# Reshaping a helical minibinder against UPF0102 protein I862_03975

The surface covered by this binder ran across several beta strands and the loops and helical segments around them. It had a hydrophobic middle, with mostly basic side chains at one end and an acidic loop at the other. It belonged to UPF0102 protein I862_03975, from Alphaproteobacteria.

Target sequence: MLKSYQYGLRGEELGCEYLRSKGYKILSIRFKTAYGEIDIIACHEDTIIFTEVKARTKLKHYEVLSNKQIKRISQAANYYLAENSINDKDIRFDFILLEGNKVVSHIENAWEYAE

The starting design was a 74-residue minibinder that laid two helices over this patch.

Starting sequence: SEARREAKRLRKKLKQYQKEQAAIKAFLAKEEKKLKDDDDDDVKDMIEFLRMLLPRKRKRIAEIRAELEEVMAQ

In silico complex, binder last:
Amino acid sequence: MLKSYQYGLRGEELGCEYLRSKGYKILSIRFKTAYGEIDIIACHEDTIIFTEVKARTKLKHYEVLSNKQIKRISQAANYYLAENSINDKDIRFDFILLEGNKVVSHIENAWEYAE
Amino acid sequence: SEARREAKRLRKKLKQYQKEQAAIKAFLAKEEKKLKDDDDDDVKDMIEFLRMLLPRKRKRIAEIRAELEEVMAQ
């Protein structure tokens, strides 16, 4: 029997499947810190990619890319890098947009690190 | 050779950012065309989101160009 549960988790799984199909290595999913949560952390060509995944119908919530949210995601990314002793790789912040059950857009470098 | 390697790295980075900018612009144009046929709130939200990304990308491209120019002057 196919498991057809409703997905907060399935959005991130779809994002991971997409990224793997593009040659990315998935390092972590739903990485939680005191500063915030990062949906997907991946590696591609020696770059660490911190990825936010959102359904198209949730974009009216500007907090996804507000200055406050970008700073919290940046702090969480720093925590991940420090915890894993990563100091010699480039970083990137990507956005994956879902519509229904598929990735409809992958925006690379969607935002920049912010203090 | 050090300056040459850095310039090569920056040119590659610049090309990637320009490609990303072009993709955002194409996606934005596609969404804007939808508004001519359908007054959809989800389309309006997407347009606003994409329009927020473009100034950030434009600024970053300008910064990379300035850095490349500085390296090439060495």

At each step, a script made one or more mutations in the incumbent, the best design so far. The structures and every effect on binding described here were computed by a model that predicts complexes and assesses their interfaces, and none was measured.

1. R56N replaced the binder's Arg56, in helix 2, which hydrogen-bonded to the backbone of target Leu65. The variant ranked about level with the starting design and was not kept. Asparagine only grazed target Ala110, Trp111 and Glu112, suggesting that the lost hydrogen bond had contributed little.

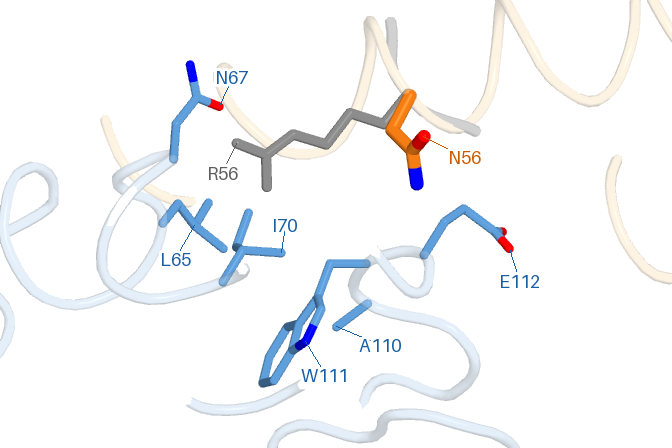
R56N near target Leu65, Ala110, Trp111 and Glu112, with the old side chain in gray, the new one in orange and target residues in blue. In every panel, a dashed line is a polar contact in that particular model; the description keeps to bonds found in a majority of the models.

2. D45A removed a carboxylate from helix 2, where Asp45 rested against target Lys60. This design was predicted to bind better and became the incumbent. Alanine touched target Leu59 as well as Lys60, and binder Asp42 gained a salt bridge to that lysine. A methyl group probably suited the neighboring leucine better than a charge did.

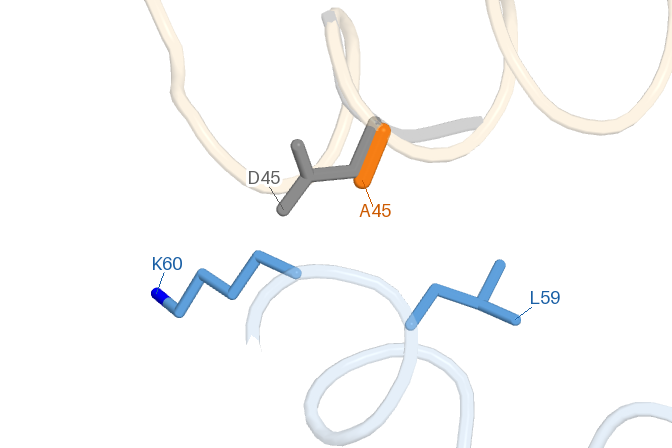
D45A beside target Leu59 and Lys60.

3. Y17Q changed a helix 1 tyrosine that lay against target Asn109 and Glu112 and hydrogen-bonded to both. The variant ranked far lower and was dropped. It could not be placed reliably on the target. Glutamine can also form hydrogen bonds, but it may have lacked the reach or bulk to engage this loop.

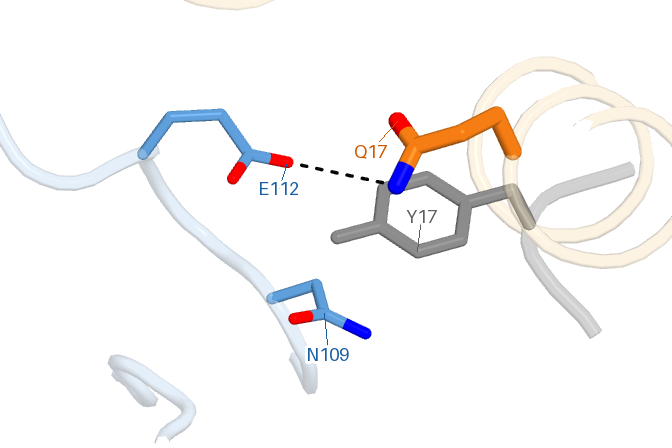
Y17Q with target Asn109 and Glu112.

4. Q16L put leucine in place of the adjacent Gln16, which hydrogen-bonded to target Glu108. The result was expected to be a much weaker binder, so glutamine stayed. Leucine found no lasting partner, and binder Tyr17, Glu20 and Lys57 each lost a contact with target Glu108 or Asn109. The cost may have come from this wider loosening along the acidic loop.

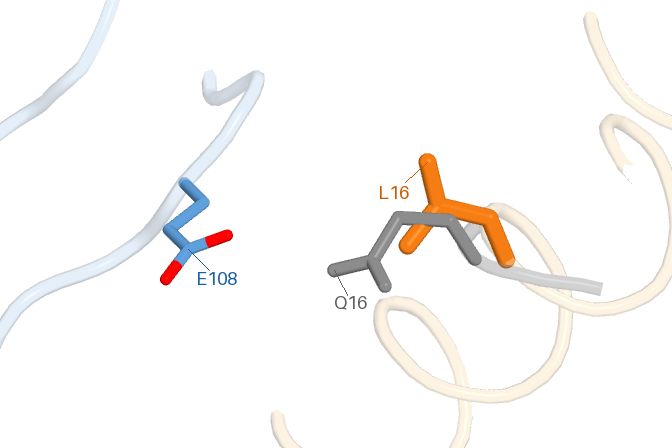
Q16L next to target Glu108.

5. K34R exchanged one positive residue for another in helix 1, where Lys34 sat near the like charge of target Arg56. It ranked higher and was carried forward. Arginine lay against target Arg56 and formed a salt bridge with target Glu99, plausibly because its flat guanidinium group can stack and pair with an acid at once. The binder also shifted, adding hydrophobic contacts with target Phe95 and Ile107 while giving up others, including the hydrogen bond from its own Gln16.

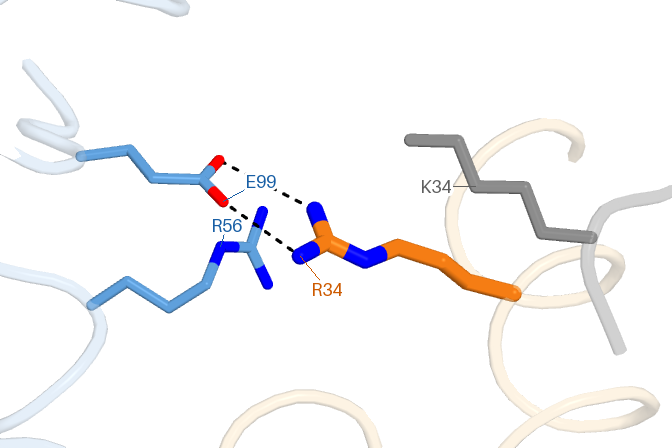
K34R with target Arg56 and Glu99.

6. D42A trimmed Asp42 in helix 2, which by now leaned on target Arg56. The design was expected to be a stronger binder and took over as the incumbent. Alanine kept that contact and added target Leu59, while binder Asp41 settled against target Lys60. As at position 45, removing a carboxylate near the leucine probably made this patch easier to bury.

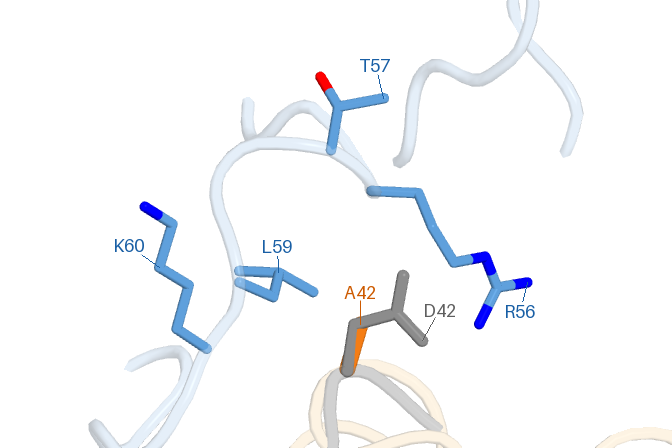
D42A among target Arg56, Thr57, Leu59 and Lys60.

7. R34E reversed the charge of binder Arg34, which touched target Arg56 and paired with target Glu99. Predicted binding was far worse, and the mutation was discarded. No dependable bound arrangement emerged. Although glutamate might have attracted the target's arginine, the likelier effect was to turn the salt bridge with Glu99 into a repulsion.

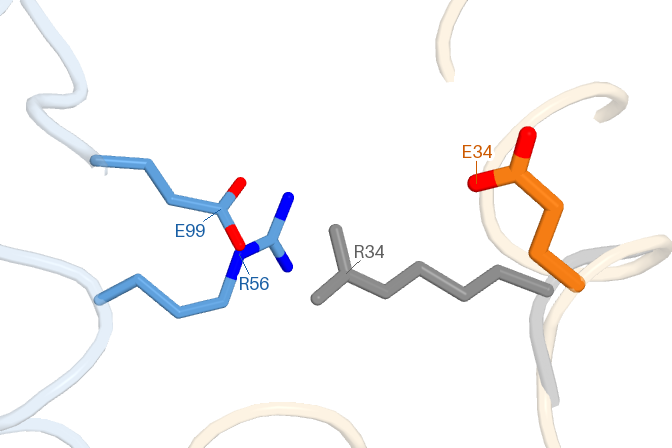
R34E laid onto the incumbent's pose, beside target Arg56 and Glu99.

8. M46I introduced a branched side chain in helix 2, where Met46 contacted target Val64, Phe95 and Leu97. The ranking hardly moved, and the incumbent stayed. Isoleucine held on to target Leu97 but otherwise turned to Arg56 and Leu59, while binder Asp41 and Ala42 lost contacts. One way of covering the hydrophobic patch seemed about as good as the other.

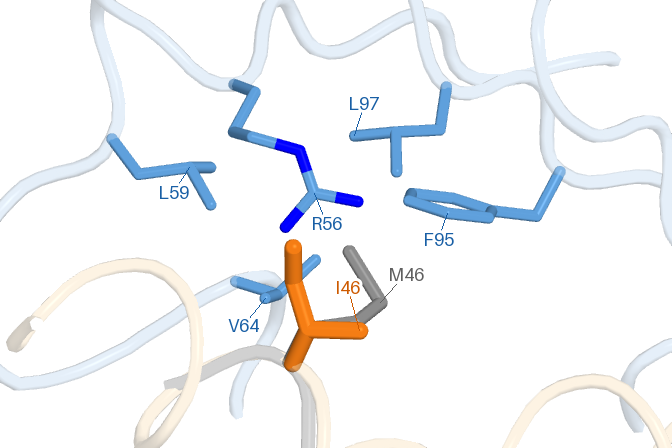
M46I amid target Arg56, Leu59, Val64, Phe95 and Leu97.

9. E20A shortened Glu20 in helix 1, which touched and hydrogen-bonded to target Asn109. The variant was predicted to bind about as well as the incumbent and was not adopted. Alanine still met that asparagine. Binder Tyr17 lost its hydrogen bonds, but new contacts elsewhere with target Tyr62 and Ala110 may have compensated.

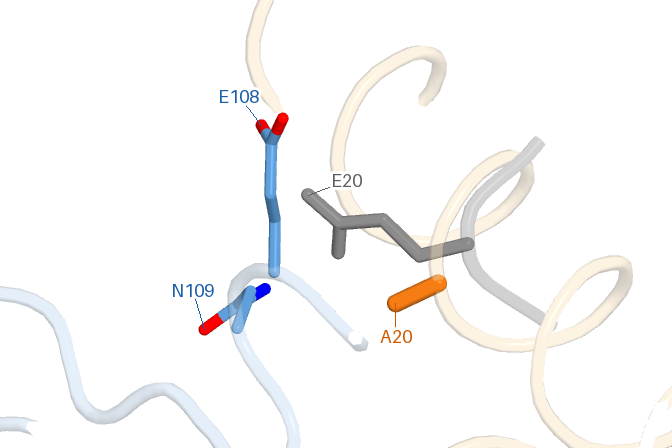
E20A beside target Glu108 and Asn109.

10. Y17L, E20K, D41E and F49E came together. Binder Tyr17 and Glu20 had engaged the acidic loop, Asp41 had touched target Lys60, and Phe49 had nestled among target Val64, Leu65, Phe95 and Trp111. The combination ranked far lower and was rejected. It yielded no trustworthy placement. Putting a charge into the hydrophobic site of Phe49 was a plausible cause, though the four effects could not be separated.

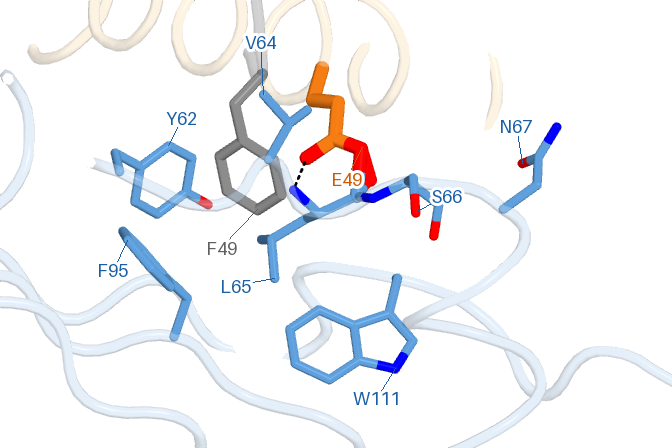
F49E with surrounding target residues, including Val64, Leu65, Phe95 and Trp111.

11. F27Y added a hydroxyl to Phe27 in helix 1, whose ring lay on target Leu97, Ser105 and Ile107. This variant was predicted to bind much worse and was set aside. Tyrosine hydrogen-bonded to target Arg56 and kept only Ser105 of the old partners, while binder Met46 left target Val64 and Phe95. The hydroxyl's need for a polar partner may have disturbed packing across the center.

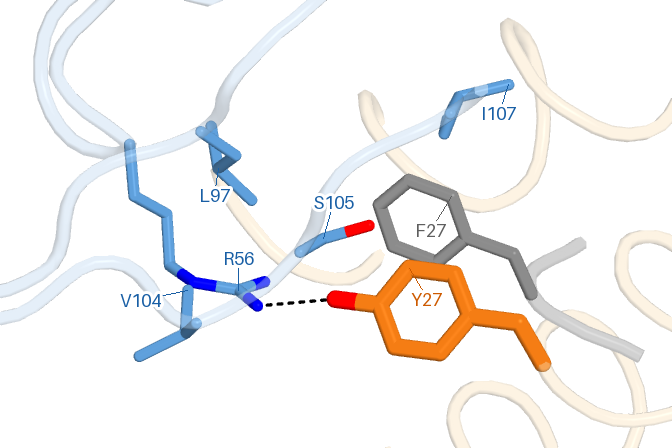
F27Y near target Arg56, Leu97, Ser105 and Ile107.

12. R4E, Y17E, E20N and K30R all fell in helix 1. Arg4 and Lys30 had no regular target partners, whereas Tyr17 hydrogen-bonded to target Asn109 and Glu112, and Glu20 to Asn109. Expected to be a far weaker binder, the design went no further. Binder Glu17 and Asn20 still hydrogen-bonded to the loop, but Glu17 sat close to target Glu112, and contacts with target Trp111 disappeared. Repulsion between the glutamates may have contributed, but it was not tested alone.

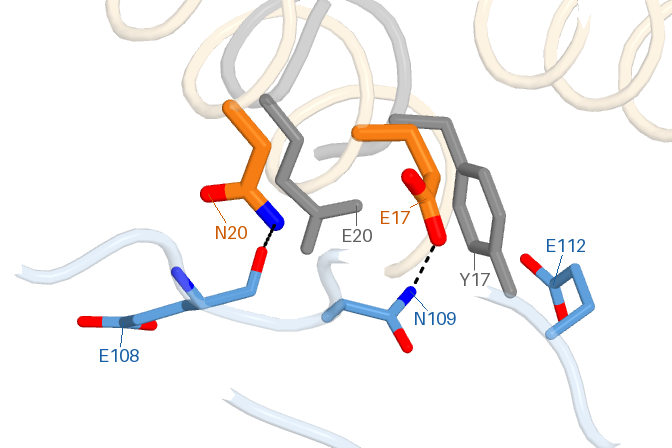
E20N and Y17E facing target Glu108, Asn109 and Glu112.

13. D41N, A45I, F49M and R60M altered helix 2. Asp41 had touched target Lys60, Ala45 had skimmed target Tyr62 and Val64, Phe49 had filled its hydrophobic site, and Arg60 had paired with target Glu112. The set ranked much lower, leaving the incumbent in place. Binder Ile45 gained contacts, but Asn41 had no stable partner, Met49 reached only target Val64 and Phe95, and Met60 could form no salt bridge. Any of these changes could have shared the blame.

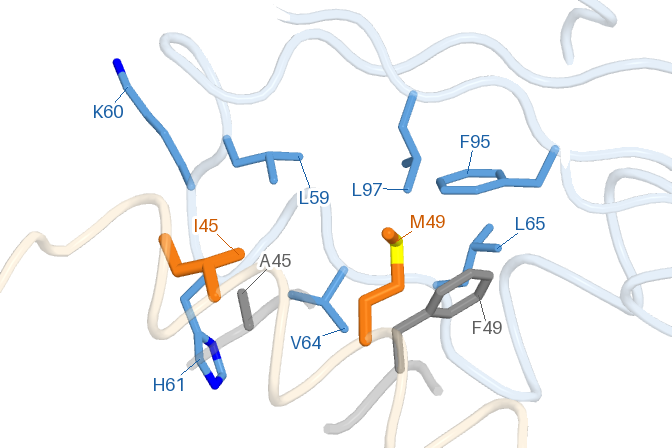
F49M and A45I with target Leu59, Lys60, Val64, Leu65 and Phe95.

14. A42F placed a large ring at binder Ala42, which contacted target Arg56 and Leu59. Predicted binding was essentially unchanged, so alanine remained. Phenylalanine spread over target Ala55, Arg56, Thr57, Tyr62 and Leu97, and nearby binder residues picked up polar interactions. There was evidently room here, but the contacts did not explain why filling it brought no gain.

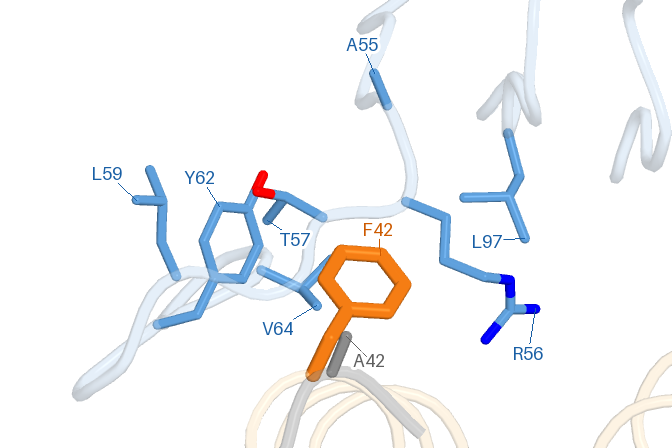
A42F among target Ala55, Arg56, Thr57, Leu59, Tyr62 and Leu97.

15. Y17R, E20A, V43T and M46I spanned both helices. Tyr17 and Glu20 had hydrogen-bonded to the acidic loop, Val43 had brushed target Arg56, and Met46 had covered target Val64, Phe95 and Leu97. The design was predicted to bind better, and all four mutations entered the incumbent. Binder Arg17 formed a salt bridge with target Glu112, and Thr43 hydrogen-bonded to target Arg56. Binder Lys19 and Lys57 gained salt bridges to target Glu108 and Glu112, respectively. Since E20A and M46I had each been neutral alone and made the same contacts here, the new polar pairings were a likely explanation, though no single mutation could be credited.

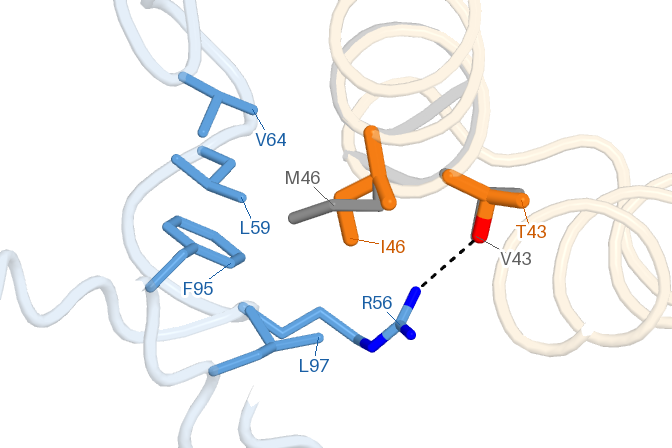
M46I and V43T near target Arg56, Leu59, Val64, Phe95 and Leu97.

16. F27A removed the binder ring that rested on target Leu97, Ser105 and Ile107. The variant ranked about the same and was not retained. Alanine made only faint contact with the last two, and binder Arg60 lost its salt bridge. The ring thus appeared dispensable in this design, which suggested that tyrosine's earlier penalty came from the added hydroxyl.

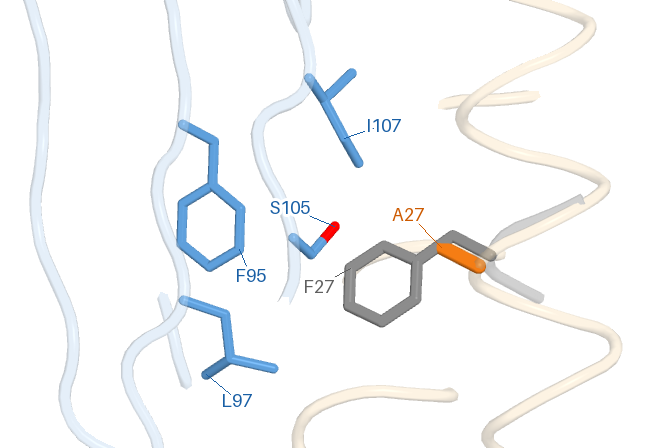
F27A over target Phe95, Leu97, Ser105 and Ile107.

17. A20D put an acid in place of binder Ala20, which sat against target Asn109. The result was expected to be a weaker binder, and alanine was kept. Aspartate added a hydrogen bond to that asparagine, but the salt bridges from binder Lys19 and Arg60 vanished, as did the contact between binder Phe49 and target Trp111. Glutamate had been tolerated here earlier, so the trouble may have been aspartate's shorter reach or its effect on the newer charge pairs.

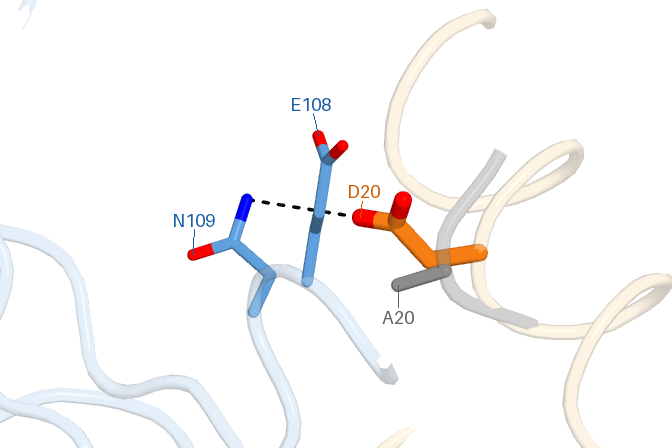
A20D beside target Glu108 and Asn109.

18. D41H changed Asp41 in helix 2, which now scarcely reached target Lys60. It ranked neither clearly higher nor lower, and the incumbent stood. Histidine hydrogen-bonded to the backbone of target Leu59 and Lys60 and lay along Lys60, His61 and Tyr62. At the rim of the interface, such contacts may only have replaced equally good ones with water.

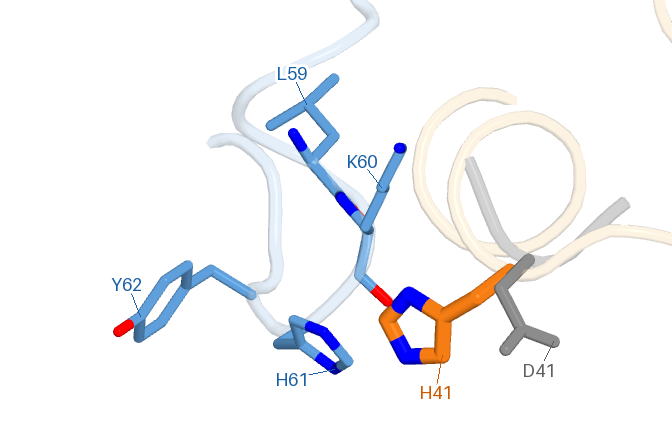
D41H alongside target Leu59, Lys60, His61 and Tyr62.

19. R34F substituted an uncharged ring for binder Arg34, the partner of target Arg56 and Glu99. The variant was predicted to bind worse and was not taken forward. Phenylalanine made no persistent contact with the target, and packing elsewhere rearranged. Together with the lysine and glutamate results, this pointed to the salt bridge with Glu99 as arginine's likely advantage.

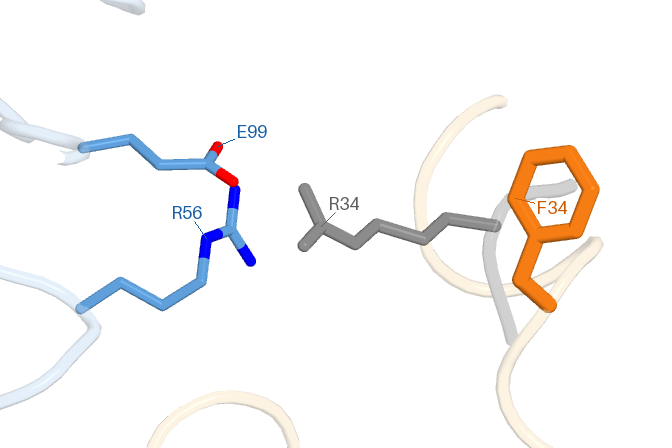
R34F with target Arg56 and Glu99.

The best design overall was the one from step 15, which carried Y17R, E20A, K34R, D42A, V43T, D45A and M46I. It was expected to be a far stronger binder than the starting design, and its interface was predicted with confidence.

Final sequence: SEARREAKRLRKKLKQRQKAQAAIKAFLAKEEKRLKDDDDDATKAIIEFLRMLLPRKRKRIAEIRAELEEVMAQ

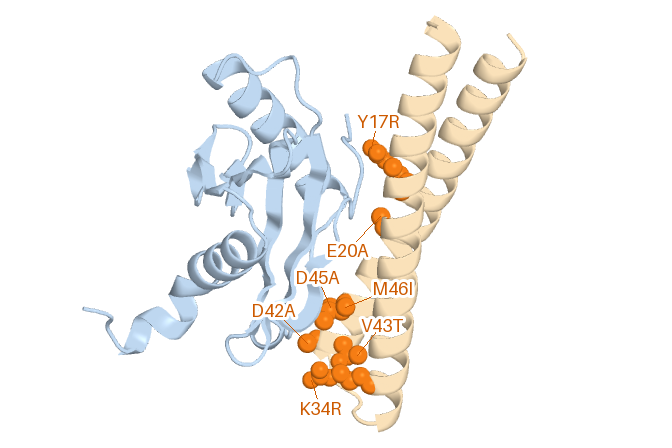
The final complex, with the target in pale blue, the binder in pale orange and the side chains that differ from the start as orange spheres.

The predictions favored a binder with a hydrophobic center and matched polar groups at both ends. In the center, binder Phe49 sat among target Val64, Leu65, Phe95 and Trp111, supported by Ile24, Leu53 and either isoleucine or methionine at position 46. Both designs that replaced Phe49 ranked far lower, although each carried other mutations. Binder position 27 accepted phenylalanine or alanine but fared poorly with tyrosine.

At the mostly basic end, the predictions favored arginine at binder position 34 to reach target Glu99, and alanine over aspartate at positions 42 and 45, near target Leu59. Binder Glu31 and Thr43 gave target Arg56 its polar partners. At the acidic loop, the best design offered Arg17, Lys19, Lys57 and Arg60 to target Glu108 and Glu112, with a small alanine at position 20. The binder substitutions to avoid there were leucine at 16, glutamine at 17 and aspartate at 20, as were glutamate and phenylalanine at 34 on the other side. Larger side chains at positions 41 and 42 added contacts without improving predicted binding.